The starting design is a 71-residue minibinder of four helices, set against Replication factor A protein 3 from Agaricomycetes.

Target sequence: MTEHISTRVNSHRLAAYIGRTVRLVGKTLKIQGDTAIVEASDGGQVEIRLPKDPPLTGTYNEIIGNVIDGSTVKMLMCIDLGSDLDMKLVDDMVELTHDPKFHEKMFT

Starting design: QTGRERVLQAAERALERNPDLFARFRAARAAGDDSPEAIEVYRKVEAIMNEILAVALGPRKGARYLGIFRQ

The predicted pose of the binder on its target:
């Protein structure tokens, strides 16, 4: 299977993606050494293993990384989303992308 | 909720412009399909998901976000 598309997740979906590359929107809560704690769009906390480069730079970031376990992601890169973000709306978007009846819900 | 409505509208427009796209995406992904045709499906879905996230980010941040993916 190719990795042309990185699936967007929140914290409670991580366990289903162990070993895969995902996109996770998170608010940085703490950075200590090579580890960060972020709050995902559903409110759950996720440990981020940081590379030497690139740095985790924003308050809110879209993190692209490999899922190590149900609470840990190894970051490959991030996109800075700034200092103010509606995480409830982001979570609605994430959950929409996991709905197997996505297009059918839109035509009712 | 105006924000939620805009996200759902963006999703609806994507479905209207690309009939059957998500069914093709699910089938291609389940089959592990790496053909040029499947790659184009994957690219279209990714672009759509980026657009929907951009709506969730708001107009200013969304425009900046989408600019990252331009050639």
């Amino acid at each position: 299977m190719t990795e042309h598309i990185s699936t967007r997740v929140n914290s409670h979906r991580l366990a289903a993606y162990i070993g895969r590359t995902v996109r996770l929107v998170g608010k940085t809560l703490k950075i200590q050494g090579d580890t960060a704690i972020v709050e995902a769009s559903d409110g759950g906390q996720v440990e981020i293993r940081l590379p030497k480069d690139p740095p985790l730079t924003g308050t809110y970031n879209e993190i692209i990384g490999n899922v190590i376990d149900g609470s840990t992601v190894k970051m490959l890169m991030c996109i800075d989303l700034g200092s103010d973000l509606d995480m409830k709306l982001v979570d609605d978007m994430v959950e929409l992308t996991h709905d197997p009846k996505f297009h059918e819900k839109m035509f009712t | 909720q105006t924000g939620r409505e805009r996200v759902l509208q963006a999703a609806e427009r994507a479905l209207e412009r690309n009939p059957d796209l998500f069914a093709r995406f699910r089938a291609a992904r389940a089959a592990g399909d790496d053909s040029p045709e499947a790659i184009e499906v994957y690219r279209k879905v990714e672009a759509i998901m980026n657009e929907i996230l951009a709506v969730a980010l708001g107009p200013r941040k969304g425009a900046r976000y989408l600019g990252i993916f331009r050639q």

Binder helices 1 and 3 lie against a hydrophobic surface that includes the target's Leu89, Met93, Phe102 and Met106. Helices 2 and 3 gather around target Ile5, while helix 4 reaches target Ile79 and Leu81. Among the polar links, binder Glu46 forms a salt bridge with target Arg23, and binder Asn50 and Tyr65 hydrogen-bond to target Arg8. Every structure here, like every gain, loss or tie, is computed rather than measured. Each variant is built on the best design so far, called the template, and compared with it.

The first variant changes valine 7 to tryptophan in helix 1, where the valine rests against target Leu89. Following this edit, the binder is predicted to bind far more weakly. No reliable pose emerges, so the new contacts are unknown. The indole may simply be too large for the space beside the target helix.

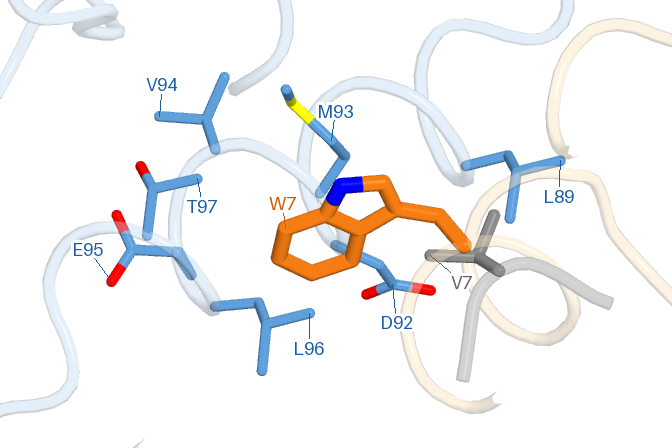
Valine 7 (gray) to tryptophan (orange), overlaid on the template pose, with target residues including Leu89, Met93 and Leu96 in blue. Dashes in these pictures mark polar contacts in a single prediction; a bond that most other predictions lack is treated as absent in the text.

One turn along, alanine 11, which touches target Phe102, goes to lysine. The computed effect on binding, judged against the template, is a large reduction. Again the binder cannot be placed with confidence. A plausible cause is the cost of burying a charge against a hydrophobic patch.

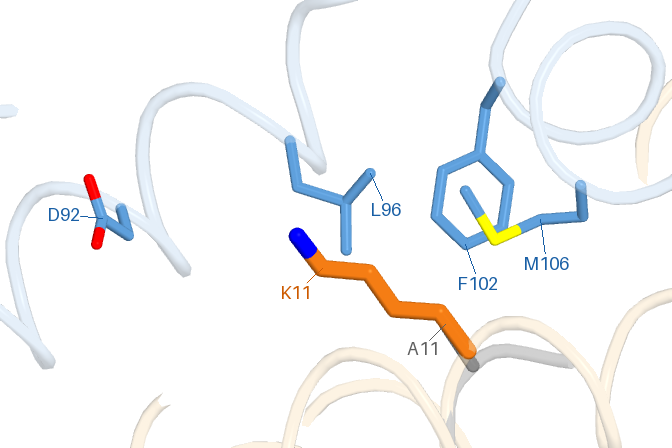
Alanine 11 to lysine, overlaid on the template pose near target Leu96, Phe102 and Met106.

In helix 3, the edit is methionine 49 to histidine, replacing a side chain that leans on target Thr97. If tested, this variant is expected to come out far ahead, and it becomes the template. His49 contacts target Ile5 and Phe107, hydrogen-bonds to the backbone of target Met106, and bonds through its own backbone to target Arg8. Binder Glu12 also gains a salt bridge to target Lys101. A compact ring that both packs and satisfies a backbone polar group probably suits this site better than a flexible thioether.

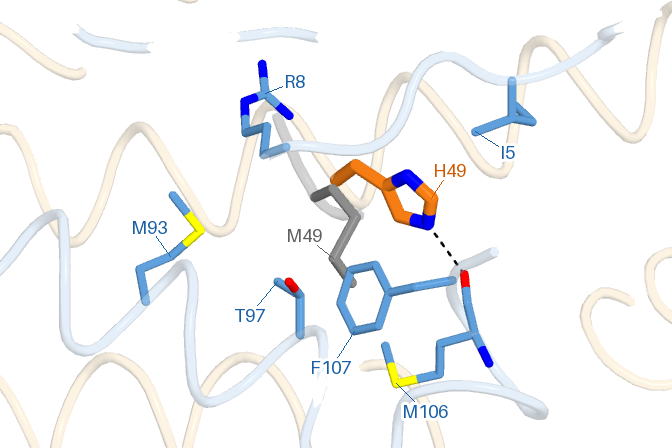
Methionine 49 to histidine, among target Ile5, Arg8, Met106 and Phe107.

Two helix 2 edits come together: phenylalanine 25 to methionine and arginine 26 to tyrosine. The phenylalanine touches target Ile5 and Met106, and the arginine lies along target Lys105, bonding to its backbone. The substitutions sharply reduce predicted affinity. Met25 keeps only target Ile5. Tyr26 bonds to the backbone of target Phe107 and Thr108, but binder Arg29 loses its contacts with target Glu104 and Thr108. Lost aromatic packing or a disturbed target tail could be responsible, and the edits cannot be separated.

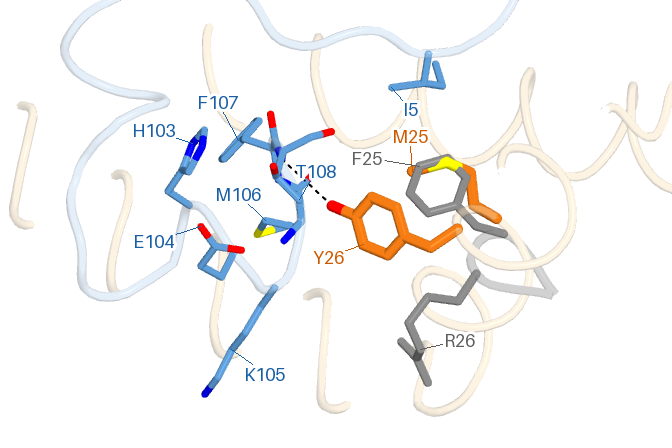
Phenylalanine 25 to methionine and arginine 26 to tyrosine, in the variant's pose beside target Ile5, Lys105 and Thr108.

Leucine 53, in helix 3 against target Arg8 and Met93, changes to arginine. With this edit, the modelled association seems to deteriorate severely. Arg53 keeps those neighbours but brings positive charge close to target Arg8 and Arg23. The pose shifts and helix 4 loses hydrogen bonds, most likely because of that repulsion.

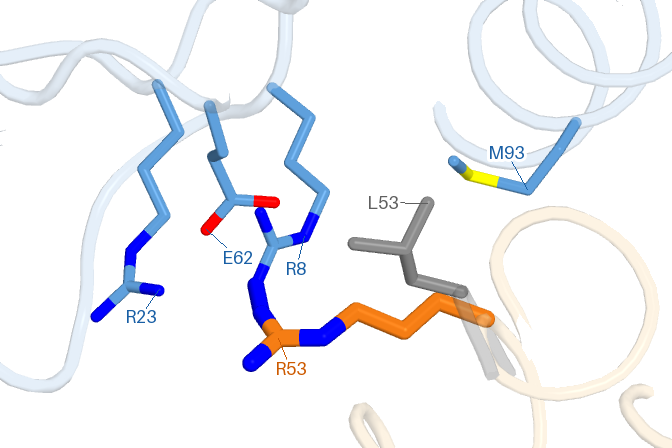
Leucine 53 to arginine, with target Arg8, Arg23, Glu62 and Met93.

Also in helix 3, valine 45 to tryptophan enlarges a residue that touches target Ile5. Following the edit, the binder is predicted to bind more weakly. Trp45 finds no additional partner, while binder Phe25 loses target Met106 and binder Glu12 loses its salt bridge. The added bulk may ease the surfaces apart.

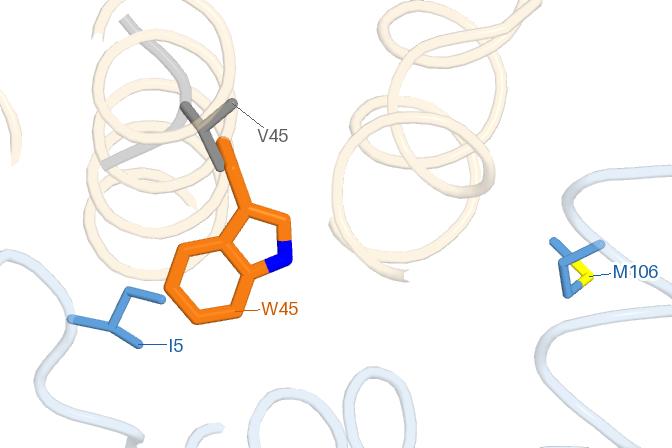
Valine 45 to tryptophan, beside target Ile5 and Met106.

Alanine 14 in helix 1 only grazes target Met106, and the next variant makes it valine. The predicted effect on binding is a large reduction. Val14 now sits against that methionine, with no other contact changing, so the contacts do not explain the loss. Crowding, or valine's poorer fit to a helix, may contribute.

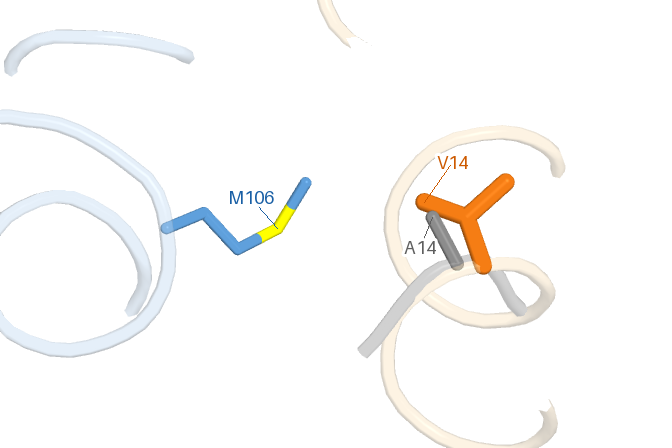
Alanine 14 to valine, next to target Met106.

Another pair combines glutamate 12 to tyrosine in helix 1 with phenylalanine 69 to valine in helix 4. The glutamate pairs with target Lys101 and touches target Phe102, and the phenylalanine rests on target Ile79. In a test, the prediction is that this variant comes out ahead, so both edits enter the template. Tyr12 hydrogen-bonds to target Lys101 and stays against Phe102. Val69 hardly reaches target Ile79, but binder Ile68 takes up that contact and binder Arg64 bonds to the backbone of target Asp80. Helix 4 may settle more comfortably, though neither edit can be credited alone.

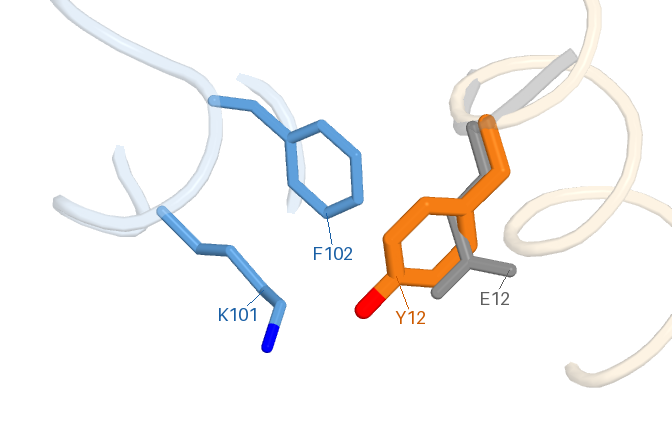
Glutamate 12 to tyrosine, with target Lys101 and Phe102.

Near the start of helix 1, arginine 4, which lies against target Asp92, goes to asparagine. The substitution is neutral with respect to predicted affinity, and the template keeps arginine. Asn4 holds the contact and adds a hydrogen bond to the same aspartate, suggesting that a positive charge is dispensable here.

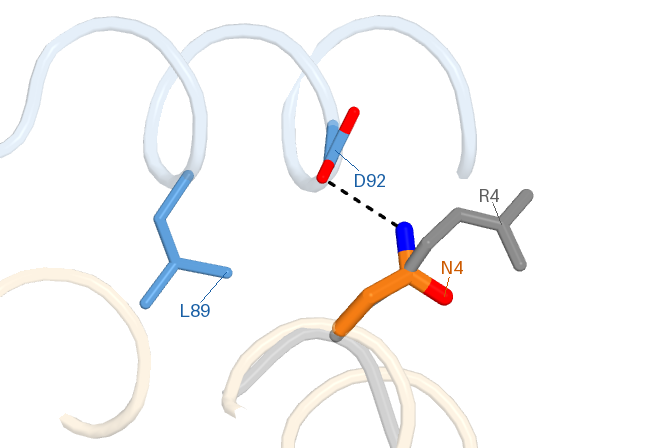
Arginine 4 to asparagine, near target Leu89 and Asp92.

Isoleucine 52 to tryptophan alters a helix 3 residue seated on target Met93 and Phe107. With this edit, the computed association seems to weaken. Trp52 reaches target Met93, Leu96 and Thr97 but leaves Phe107, and binder Leu8 and Phe22 lose target Phe102 and Met106, respectively. The large ring seems to gain its contacts at the expense of nearby packing.

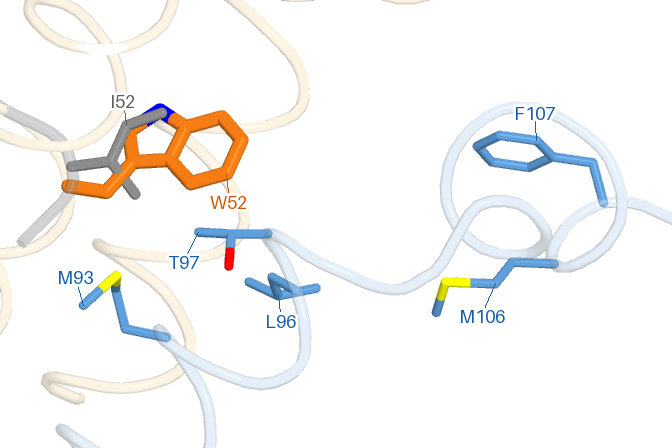
Isoleucine 52 to tryptophan, among target Met93, Leu96, Thr97 and Phe107.

Arginine 29 in helix 2 hydrogen-bonds to the backbone of target Glu104 and Thr108, and here it becomes serine. Following the edit, the binder is expected to bind about as strongly as before, and the template stands. Ser29 makes no lasting target contact. The arginine's bonds may be worth little because water can replace them.

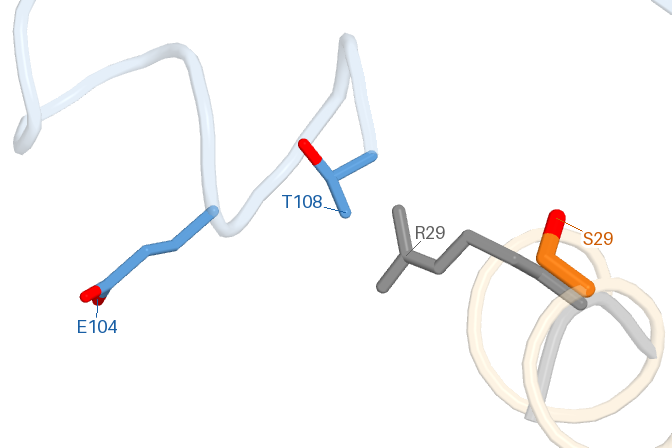
Arginine 29 to serine, with target Glu104 and Thr108.

Isoleucine 39, in helix 3 against target His4, changes to asparagine. Judged against the template, the modelled effect is neutral, and the edit is not kept. Asn39 scarcely meets the histidine, which suggests that this peripheral contact contributes little.

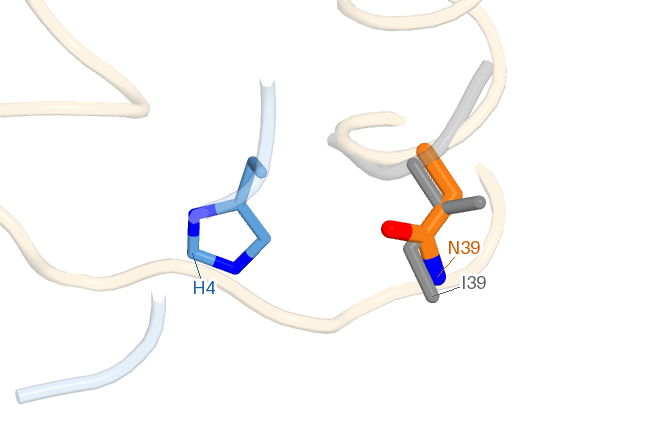
Isoleucine 39 to asparagine, beside target His4.

Further along helix 3, alanine 56 to leucine lengthens a side chain facing target Leu89 and Met93. If tested, it is predicted to fall far behind the template. Leu56 additionally reaches target Asp92 and Leu96, but the pose shifts and the helix 1 contacts rearrange. Alanine probably allows a close approach between helices that leucine blocks.

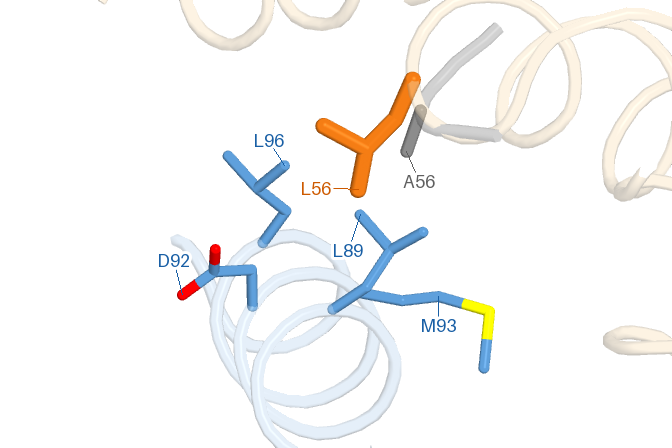
Alanine 56 to leucine, in the variant's pose with target Leu89, Asp92, Met93 and Leu96.

Tyrosine 12, which bonds to target Lys101 and touches target Phe102, is next changed to alanine. The substitution leaves computed affinity about the same, and tyrosine stays. Ala12 still meets the phenylalanine but has no hydrogen bond. The earlier paired gain may therefore owe more to removing glutamate, or to the edit at binder position 69, than to the tyrosine ring.

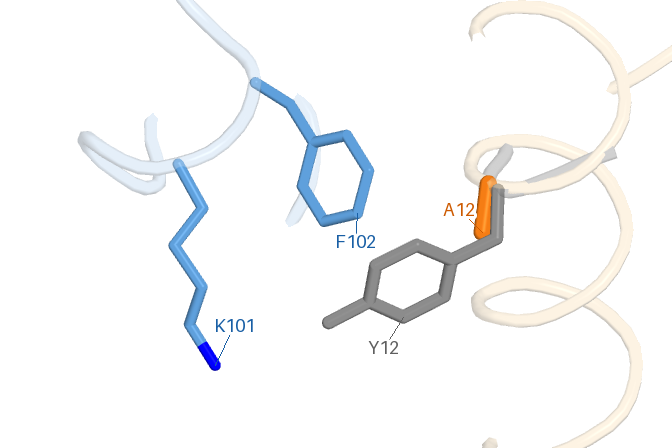
Tyrosine 12 to alanine, with target Lys101 and Phe102.

Arginine 29 to histidine again replaces the residue that bonds to the backbone of the target's tail. With this edit, the predicted association seems to hold, and the template is unchanged. His29 touches target Thr108 without those bonds. Together with the serine result, this points to a tolerant position.

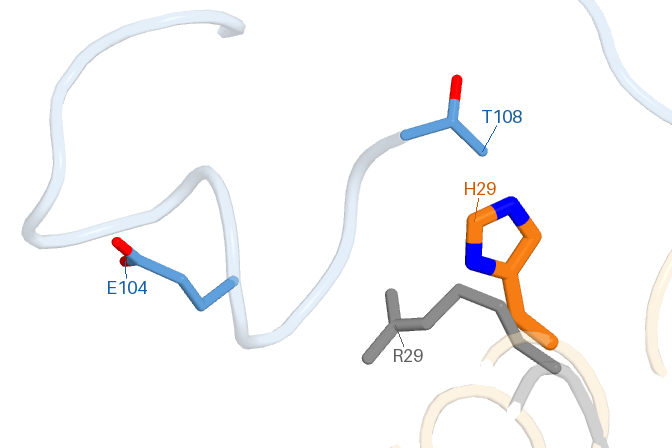
Arginine 29 to histidine, near target Glu104 and Thr108.

The next variant joins arginine 4 to alanine with arginine 26 to tryptophan. The first arginine touches target Asp92, and the second holds target Lys105. Following these edits, the modelled binder binds more weakly. Ala4 only brushes target Leu89, Trp26 lies along target Thr97 to Pro100 in a shifted pose, and binder Leu15 loses target Lys105 and Met106. Both variants with an aromatic at binder position 26 fare poorly, which casts suspicion on it, but neither isolates it.

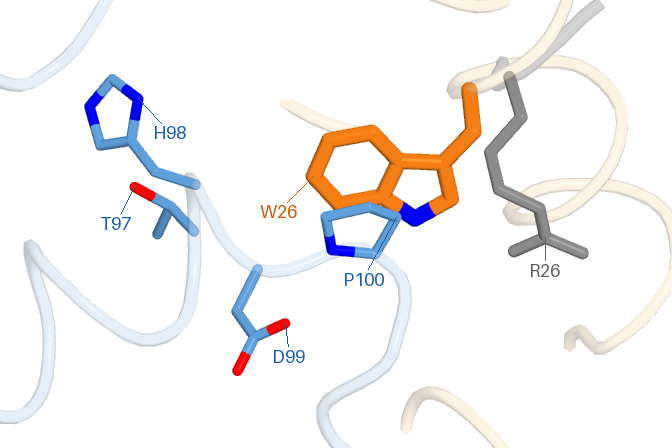
Arginine 26 to tryptophan, in the variant's pose beside target Thr97, His98, Asp99 and Pro100.

Leucine 15 in helix 1 spans target Phe102, Lys105 and Met106, and the edit makes it valine. The predicted effect on binding is a reduction. Val15 keeps the latter two but loses the phenylalanine, so leucine's extra reach probably helps cover this patch.

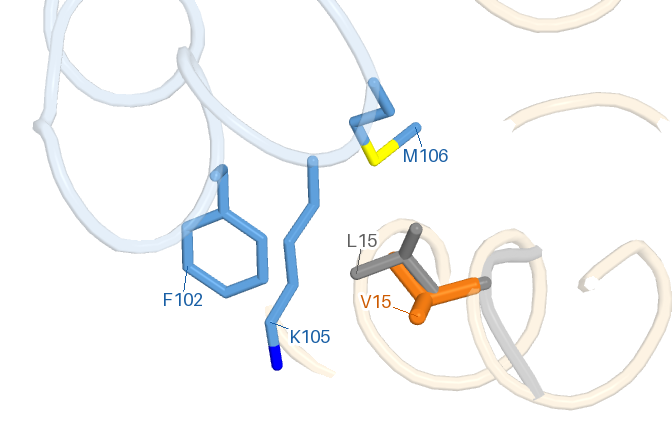
Leucine 15 to valine, with target Phe102, Lys105 and Met106.

Alanine 11, now touching target Leu96 and Phe102, changes to isoleucine. If tested, this variant is expected to come out ahead, and it becomes the template. Ile11 keeps both partners and adds target Met106 and Phe107, while binder Arg4 and Val7 pick up target Leu96. There appears to be hydrophobic space to fill here, which isoleucine can do without the charge that lysine brings.

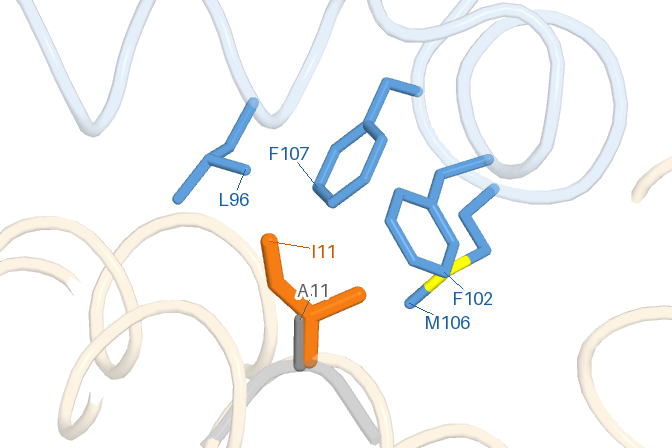
Alanine 11 to isoleucine, among target Leu96, Phe102, Met106 and Phe107.

The best design overall carries alanine 11 to isoleucine, glutamate 12 to tyrosine, methionine 49 to histidine and phenylalanine 69 to valine. Its predicted binding is far better than the starting design's, and its interface is modelled with confidence.

Final design: QTGRERVLQAIYRALERNPDLFARFRAARAAGDDSPEAIEVYRKVEAIHNEILAVALGPRKGARYLGIVRQ

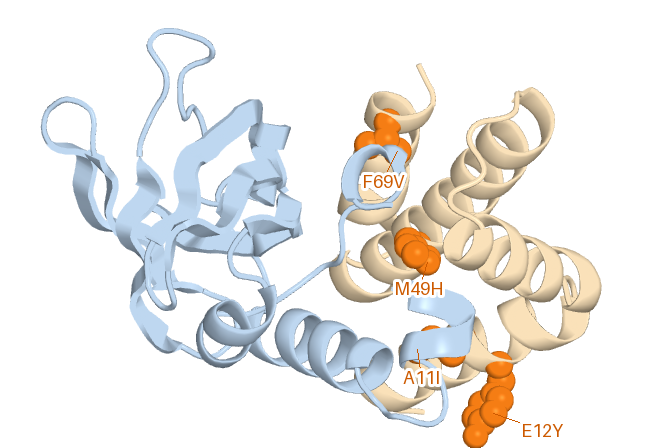
The final complex, with the target pale blue, the binder pale orange and the side chains that differ from the start as orange spheres.

The predictions favor a binder that covers the target's Met93, Leu96, Phe102, Met106 and Phe107 with medium-sized aliphatic side chains: isoleucine at binder positions 11 and 52, and leucine at 15 and 53. At 49 they favor histidine, which combines packing with a hydrogen bond to the target backbone, and at 14 and 56 they favor alanine over the larger residues tried. The binder's Glu46, Asn50 and Tyr65 supply polar partners for target Arg23 and Arg8, though no variant tests them. Binder positions 4, 12, 29 and 39 each accept a smaller or differently polar residue at little predicted cost.

The predictions disfavor positive charge at binder positions 11 and 53, tryptophan at 7, 45 and 52, a shorter side chain at 15 and, less certainly, aromatics at 26. Added bulk seems to help where hydrophobic space is open, and to cost predicted affinity where it displaces packing already in place.